# Editing a nanobody against the toxin HicA

The target is the bacterial toxin HicA: MKEITEDIAMLQQRIASIKFNELVRICDRWFGNPRINGGSHRVYAMPWPGDPRVNIQQGRGNTAKAYQVKQVIDALSRLEGQHGSA

The starting nanobody, numbered sequentially along its chain rather than by an antibody scheme: QVQLVESGGGLVQAGGSLRLSCVVSGSISSKYNAGWYRQAPGKQRELVAAIMKMGVAYYVDSVKGRFTISKDNAKKTVYLQMNSLKPEDTADYFCNLRLRGGDERRVWGQGTQVTVSS

Folding the sequences together gives this model.
């Protein structure tokens, strides 16, 4: 569980700078395997209905879109808040 | 192909406990997300608890503190421990695996009935 907290903190510091492949690795780790649409578009299933949703797409080059990074942060934070200490 | 078999349902008095099991059979080479859902008569199937492939659990508010989801990869089994059961928990309980995003990748079991009497 420290890993999810560390990933959240890293994403928060790097909303504008994280590369797409880095964001994919974090999403795959915590949300499971995506459905891949049209090349780079990845759709991740959340356990809850509705928002936050996690869909990510590669921007120019290997860039990530800031609003999608924020969506990932929101989803990870929701998972972290529900986990509780083991 | 992957198949799920739920068990452990039954009749129990309010305040009691049950442990549901979801045994996963078939060839499966990747980690998956799993969840327990329930459906009462005349109602839509609703999420109860989920466990993500890395082991992080998520619970709906109505069961937090009373239900615990867990996973034993060696036994290919997903569990739902239900404590402090209430009549409102009466439903058919379904296990679900999500192999990847999107609904077309869901795998469901047949369900197991839980009845909580007052």
């Amino acid at each position: 569980m420290k890993e999810i907290t560390e990933d959240i903190a890293m994403l928060q510091q790097r909303i504008a700078s994280i590369k797409f492949n880095e964001l994919v690795r974090i999403c795959d780790r915590w949300f499971g395997n995506p459905r891949i649409n049209g090349g780079s578009h990845r759709v991740y299933a959340m356990p809850w209905p509705g928002d936050p949703r996690v869909n990510i797409q590669q921007g120019r080059g290997n860039t990530a879109k800031a609003y999608q990074v924020k969506q990932v942060i929101d989803a990870l934070s929701r998972l972290e808040g529900q986990h509780g200490s083991a | 192909q992957v198949q799920l078999v739920e068990s452990g349902g039954g009749l129990v008095q309010a305040g009691g406990s049950l442990r549901l099991s979801c045994v996963v059979s078939g060839s499966i080479s990747s980690k998956y997300n799993a969840g327990w859902y329930r459906q009462a008569p005349g109602k839509q199937r609703e999420l109860v608890a989920a466990i993500m492939k890395m082991g992080v659990a998520y619970y709906v508010d109505s069961v937090k503190g009373r239900f615990t989801i867990s996973k034993d990869n060696a036994k290919k089994t997903v569990y739902l421990q239900m404590n402090s059961l209430k009549p409102e928990d009466t439903a058919d309980y379904f296990c679900n695996l999500r192999l990847r995003g999107g609904d077309e990748r869901r795998v469901w079991g047949q369900g197991t009935q839980v009845t909580v009497s007052s």

Every structure and binding outcome here is a computational prediction, and none comes from an assay.

## Around the target's Asn33

The first mutant changes arginine 100 to proline in the binder's CDR3, and its predicted affinity falls. Arg100 rests against the target's Asn33, whereas the proline version has no reliable pose. Proline removes a long side chain and restricts the backbone, which may disturb the neighbouring Gly101 and its backbone hydrogen bond to that asparagine.

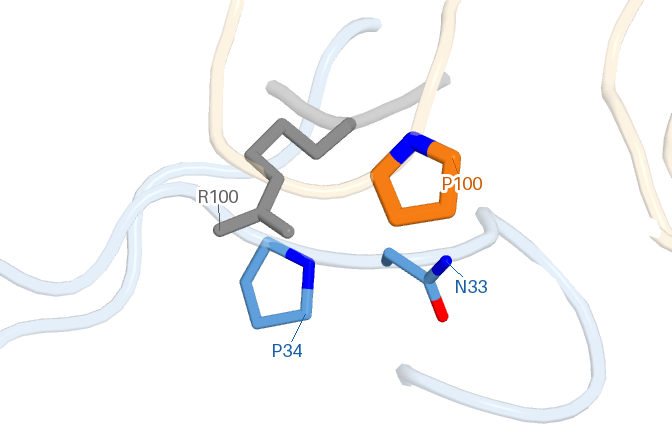
Arginine 100 to proline, overlaid on the parent's pose near the target's Asn33 and Pro34, with the old side chain gray, the new one orange and target residues blue. The close-ups each come from a single predicted structure, whose polar contacts are dashed; only those that persist from model to model count as bonds in the text.

Next come serine 30 to asparagine, lysine 31 to tyrosine and glycine 101 to glutamate. Together they diminish predicted binding. In CDR1, Ser30 has no lasting contact and Lys31 only grazes the target's Asn33. The mutant cannot be placed confidently. Gly101 is a plausible weak point, since glycine allows backbone shapes that other residues resist, but the edits cannot be separated.

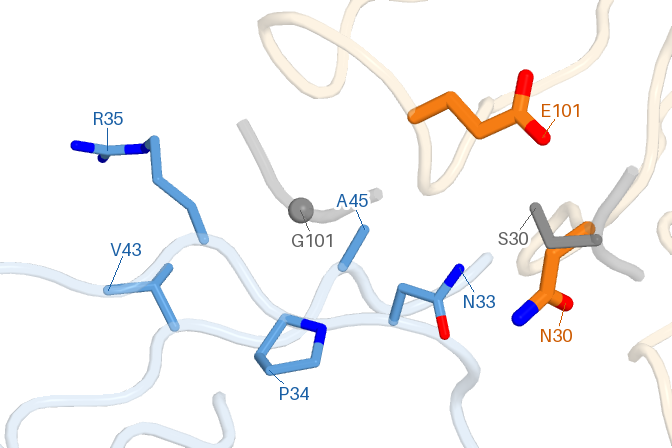
Glycine 101 to glutamate and serine 30 to asparagine, overlaid on the parent's pose near the target's Asn33, Pro34 and Arg35.

## The patch around the target's Pro47

In CDR2, methionine 52 to isoleucine, methionine 54 to phenylalanine and tyrosine 58 to arginine are predicted to weaken binding sharply. Met52 lies against the target's Phe31, Pro47 and Leu79, and Met54 against its Arg29 and Trp30. Tyr58 covers the target's Pro47, Trp48, Arg78 and Gln82 and hydrogen-bonds to Arg78. No dependable pose remains, perhaps because stiffer side chains replace adaptable methionines while a positive charge arrives beside the target's arginine.

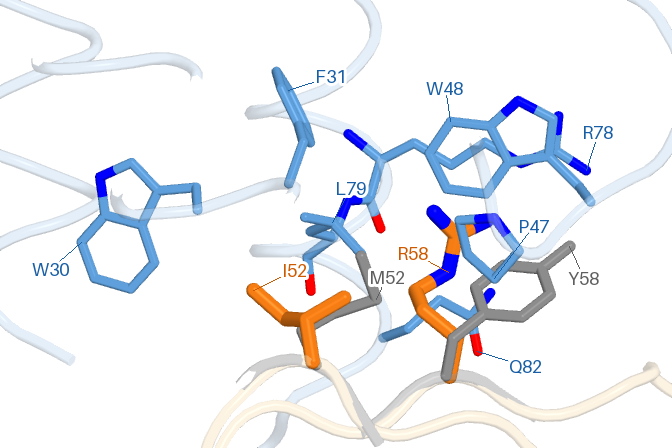
Tyrosine 58 to arginine and methionine 52 to isoleucine, overlaid on the parent's pose near the target's Phe31, Pro47, Trp48 and Leu79.

For tyrosine 58 to threonine alone, the predicted result is a loss relative to the parent sequence. The pose again becomes uncertain. Threonine keeps a hydroxyl but is probably too short to cover the target's Pro47 and Trp48.

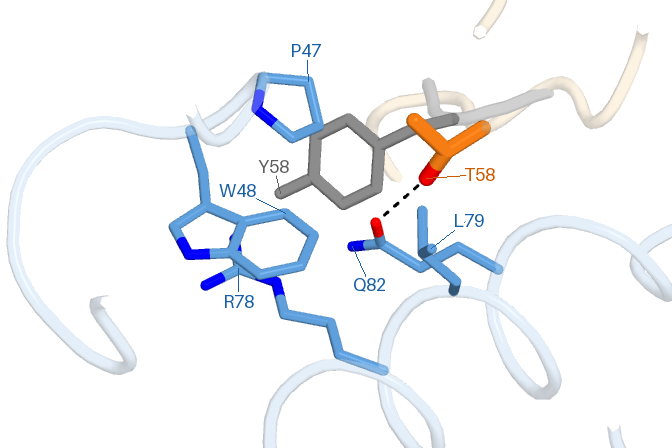
Tyrosine 58 to threonine, with the target's Pro47, Trp48, Arg78 and Gln82.

When the binder is modified by arginine 98 to lysine, its predicted affinity holds steady. Arg98, in CDR3, leans on the target's Ala45, while lysine only brushes Ala45 and Met46. Both are long and positive, and the guanidinium group seems to add little here. The parent keeps its arginine.

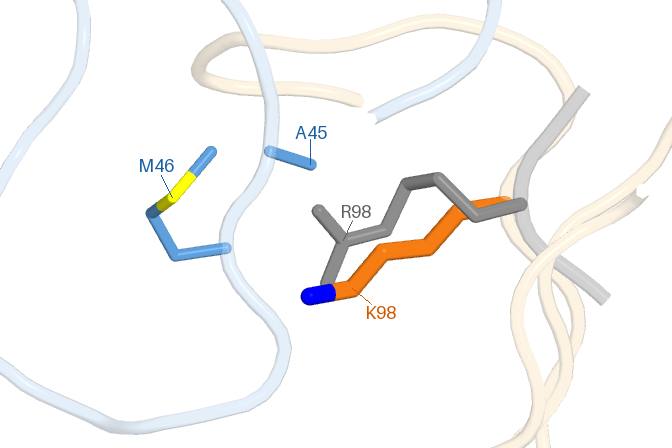
Arginine 98 to lysine, with the target's Ala45 and Met46.

Here tyrosine 58 to serine is examined with arginine 100 to lysine. Predicted binding is greatly diminished, and no convincing pose emerges. Lysine preserves the charge beside the target's Asn33, but serine gives up the ring that covers its Pro47 and Trp48. That fits the threonine result, although the lysine may contribute too.

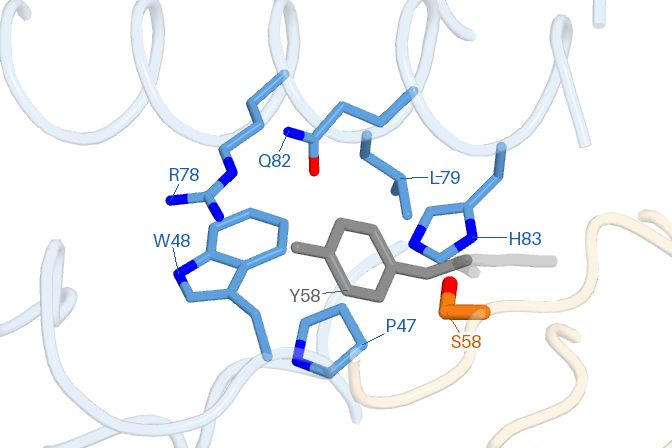
Tyrosine 58 to serine, with the target's Pro47, Trp48, Arg78 and Gln82.

Isoleucine 28 to valine, tyrosine 58 to leucine and arginine 105 to aspartate are predicted to strengthen binding, and all three enter the parent sequence. Position 28 makes no stable contact either way. Leu58 gives up the hydrogen bond to the target's Arg78 but sits against its Pro47, Leu79 and Gln82, suggesting that nonpolar bulk matters more than a hydroxyl. Where Arg105 had no steady partner, Asp105 puts a complementary charge just within reach of the target's Arg35.

Elsewhere, the binder's Tyr37 gains a hydrogen bond to the backbone of the target's Pro47, and its Leu47 meets the target's Trp48. Its Ala57 pairs backbones with the target's Gly84, while its Met52 leaves Pro47. No single edit can claim the improvement.

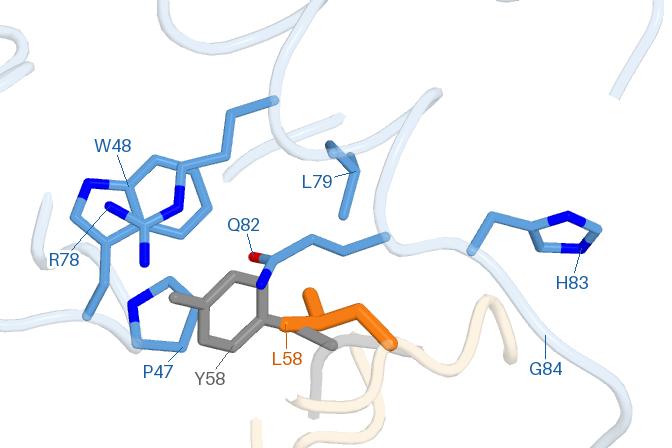
Tyrosine 58 to leucine, with the target's Pro47, Trp48, Leu79 and Gln82.

## Polar contacts from the target's Asp28 to Arg35

For lysine 53 to threonine, glycine 101 to tyrosine and glutamate 104 to arginine, the prediction is a large loss. In the parent, Lys53 hydrogen-bonds to the backbone of the target's Asp28 and rests on its Gly32. Gly101 bonds to the target's Asn33, and Glu104 forms a salt bridge with its Arg35. The mutant has no trustworthy pose. Shortened reach, added bulk and an arginine facing another arginine could each be responsible.

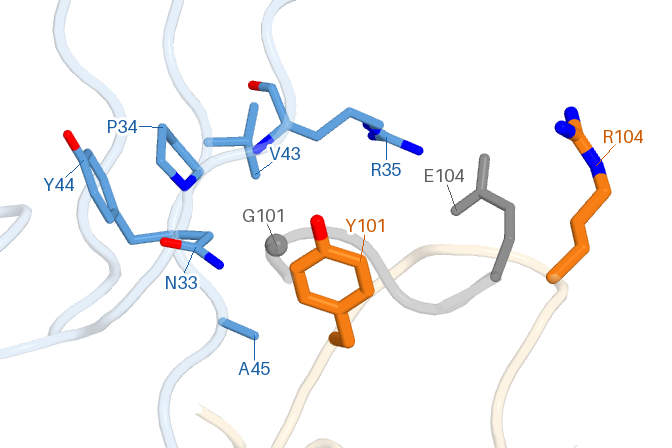
Glycine 101 to tyrosine and glutamate 104 to arginine, overlaid on the parent's pose near the target's Asn33, Arg35 and Val43.

With asparagine 33 to isoleucine and glycine 101 to leucine, the binder's predicted affinity falls. Its own Asn33, in CDR1, hydrogen-bonds to the backbone of the target's Phe31, whereas isoleucine lies against the target's Ala45 and Pro47. Leu101 loses the backbone bond to the target's Asn33 and merely skims its Arg35, Val43 and Ala45. Contacts with the target's Pro47 also reshuffle, with the binder's Met52 arriving as Leu47, Ala50 and Arg98 leave. The new nonpolar contacts apparently do not repay what is lost.

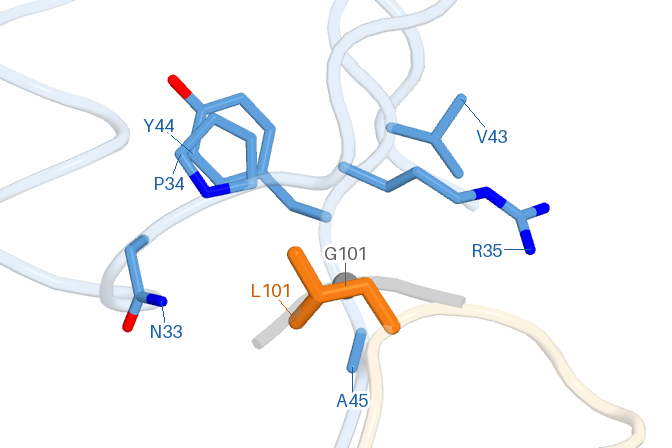
Glycine 101 to leucine, with the target's Asn33, Arg35, Val43 and Ala45.

## CDR2 along the target's C-terminal tail

The next mutant combines valine 56 to alanine, tyrosine 59 to histidine and arginine 106 to lysine. Predicted binding is strongly diminished. In the parent, Val56 touches the target's Met1, and Arg106 hydrogen-bonds to the backbone of its Met46. Tyr59 pairs backbones with the target's Gln82, lies over Gly84 and Ser85, and hydrogen-bonds to the Ser85 backbone. Each replacement is smaller, so several contacts may loosen at once, but the pose is too uncertain to tell.

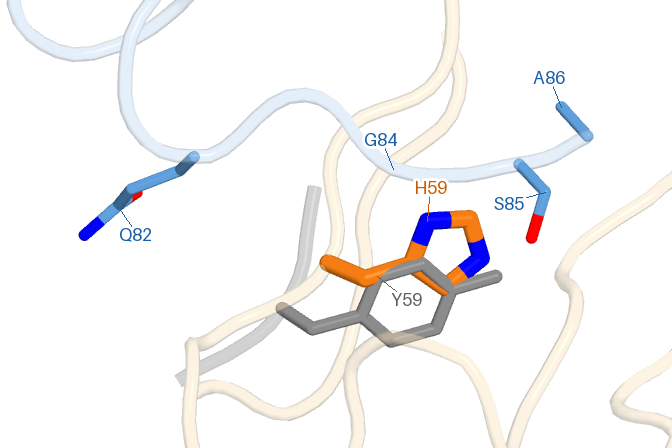
Tyrosine 59 to histidine, with the target's Gln82, Gly84, Ser85 and Ala86.

Isoleucine 51 to glutamate, valine 56 to alanine and alanine 57 to asparagine are predicted to weaken binding. Glu51 loses isoleucine's faint contact with the target's Ala86, and Ala56 touches the target's Leu79 instead of Met1. Asn57 keeps the backbone bond to the target's Gly84 but no longer rests on Ala86. Despite some new packing by Met52 and Lys53, the binder's Asn33 and Tyr59 lose their hydrogen bonds to the target's Phe31 and Ser85. More polar side chains may suit the tail's terminal alanine poorly.

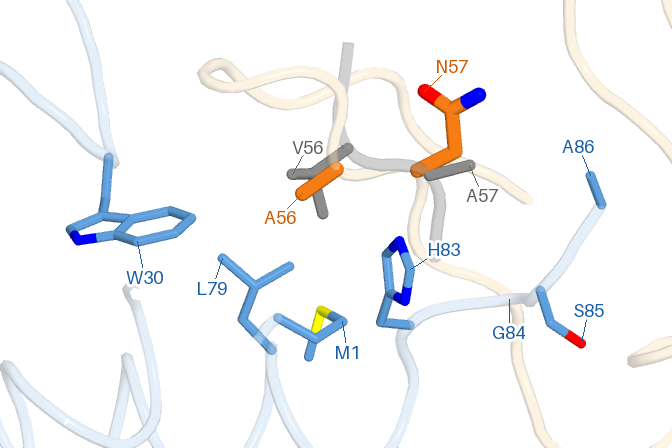
Alanine 57 to asparagine and valine 56 to alanine, with the target's Met1, Leu79, Gly84 and Ala86.

For tyrosine 59 to tryptophan alone, the predicted result is a large loss, with no credible pose. Aromatic character is evidently not enough. Tryptophan is wider and lacks the hydroxyl, so it probably cannot reproduce tyrosine's fit against the target's Gly84 and Ser85.

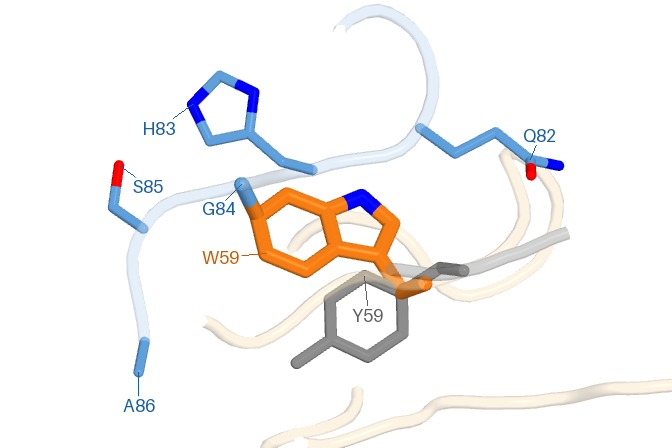
Tyrosine 59 to tryptophan, with the target's tail from Gln82 to Ala86.

When the binder takes isoleucine 51 to valine and tyrosine 59 to histidine, its predicted affinity drops. His59 retains the backbone pairing with the target's Gln82 but loses tyrosine's contacts with Gly84 and Ser85. The binder's Val51, Ala57 and Thr68 all lack steady contact with the target's Ala86, and its Lys64 loses a hydrogen bond to the target's His83. Although Lys53 and Val56 gain contacts, the tail appears less securely held, consistent with a preference for tyrosine at 59.

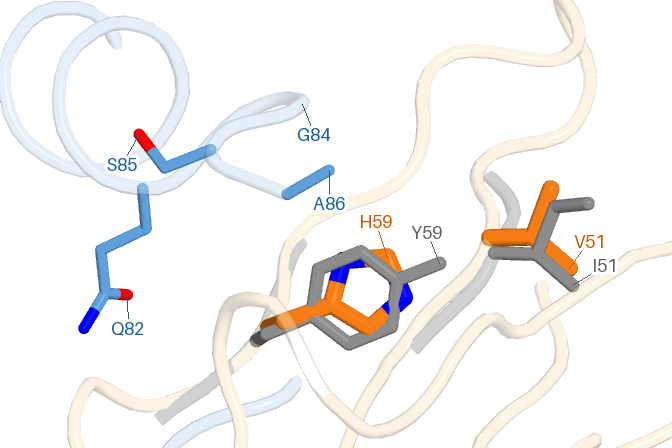
Tyrosine 59 to histidine and isoleucine 51 to valine, with the target's Gln82, Gly84, Ser85 and Ala86.

Here glycine 55 to aspartate is examined alone. It enhances predicted binding and joins the parent sequence. Both residues hardly reach the target's Ala86, so direct contact does not explain the gain. Nearby, however, the binder's Met52 regains the target's Pro47, its Val56 meets Trp30, and its Leu58 meets Trp48. Aspartate may favor a CDR2 shape that seats these neighbours better.

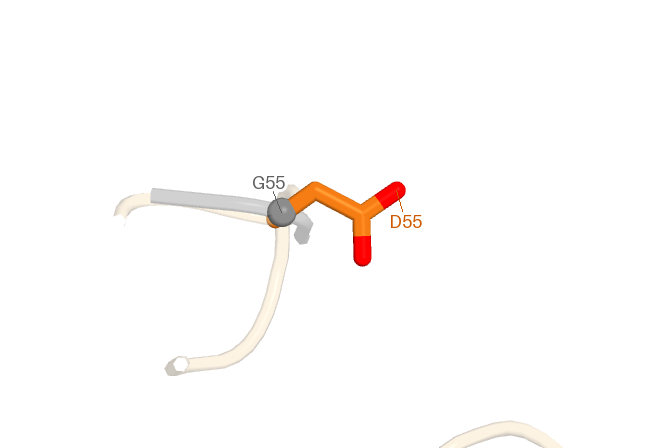
Glycine 55 to aspartate, with no target residue close enough to be drawn.

## Along the target's Ala45 to Trp48

Leucine 58 to tyrosine and arginine 106 to asparagine are predicted to weaken binding. Tyrosine recovers its hydrogen bond to the target's Arg78 but gives up leucine's contacts with Leu79 and Gln82. Asn106 loses arginine's bond to the backbone of the target's Met46. The contacts that Tyr37, Leu47 and Ala57 of the binder gained when Leu58 arrived also vanish. This points to leucine as the better fit, though the edit at 106 clouds the comparison.

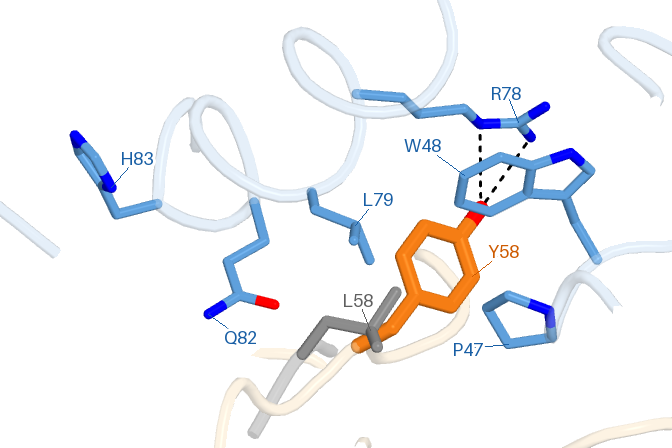
Leucine 58 to tyrosine, with the target's Pro47, Trp48, Arg78 and Leu79.

For arginine 98 to serine with glycine 101 to proline, the prediction is a steep loss, and the binder finds no reliable placement. Serine is probably too short to match arginine's contacts with the target's Ala45 and Pro47. Proline lacks a backbone NH and glycine's flexibility, either of which could spoil the pairing with the target's Asn33.

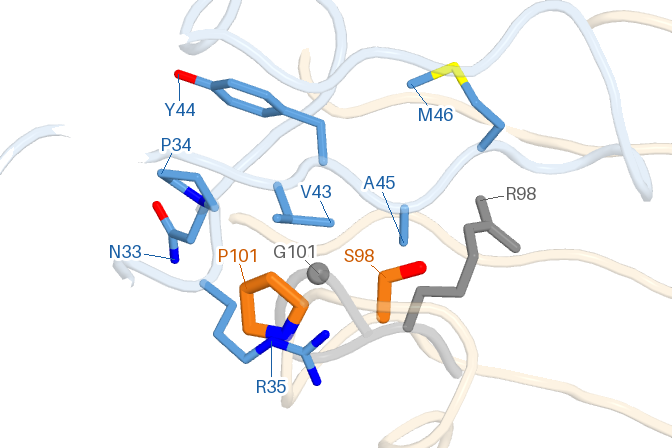
Glycine 101 to proline and arginine 98 to serine, overlaid on the parent's pose near the target's Asn33, Arg35 and Ala45.

With arginine 98 to lysine and arginine 106 to glutamine, the binder's predicted affinity rises, and both edits are kept. Lys98 stays on the target's Ala45 but leaves Pro47, and Gln106 gives up the hydrogen bond to the target's Met46 without finding a new partner. These contacts do not explain the gain. Lysine alone was neutral in an earlier parent, which hints at a role for glutamine without isolating it.

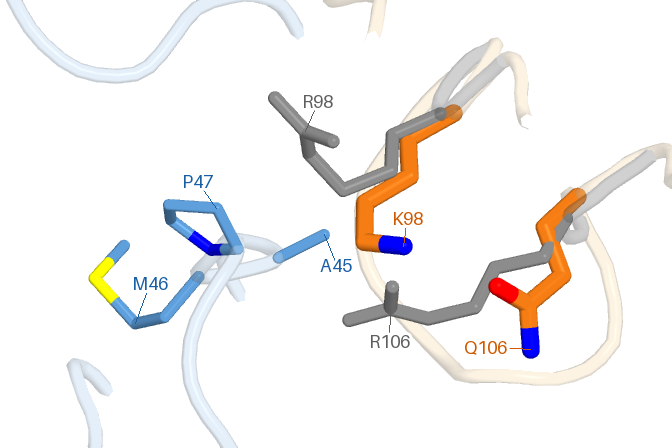
Arginine 98 to lysine and arginine 106 to glutamine, with the target's Ala45, Met46 and Pro47.

## The whole complex

That mutant is the best design overall: QVQLVESGGGLVQAGGSLRLSCVVSGSVSSKYNAGWYRQAPGKQRELVAAIMKMDVALYVDSVKGRFTISKDNAKKTVYLQMNSLKPEDTADYFCNLKLRGGDEDQVWGQGTQVTVSS

It carries Val28, Asp55, Leu58, Lys98, Asp105 and Gln106. It has a confidently modelled interface and is predicted to bind far better than the starting nanobody.

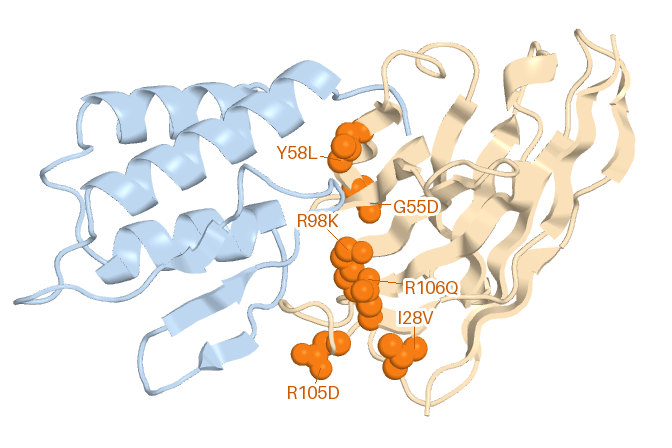
The final complex, with HicA pale blue, the binder pale orange and side chains that differ from the start as orange spheres.

## What HicA wants from a binder

The predictions favor a nonpolar CDR2 surface against the target's Trp30, Phe31, Pro47, Trp48 and Leu79. Leucine suits binder position 58, supported by Met52, Met54, Val56 and the framework's Leu47 and Ala50. Aspartate at 55 appears to help indirectly. Along the target's tail, the models favor tyrosine at binder position 59, with Ala57 and Lys64 adding hydrogen bonds to the target's backbone.

The favored design also bonds to that backbone through its Asn33, Tyr37, Lys53 and Gly101. It keeps long side chains at 98 and 100, and its acidic Glu104 and Asp105 form salt bridges with the target's Arg35. Arginine at 106 is dispensable.

The predictions argue against small polar residues at 58, tryptophan at 59 and proline at 100. Histidine at 59, replacements for Gly101 and a positive charge at 104 also look unfavorable, though these appear only alongside other edits.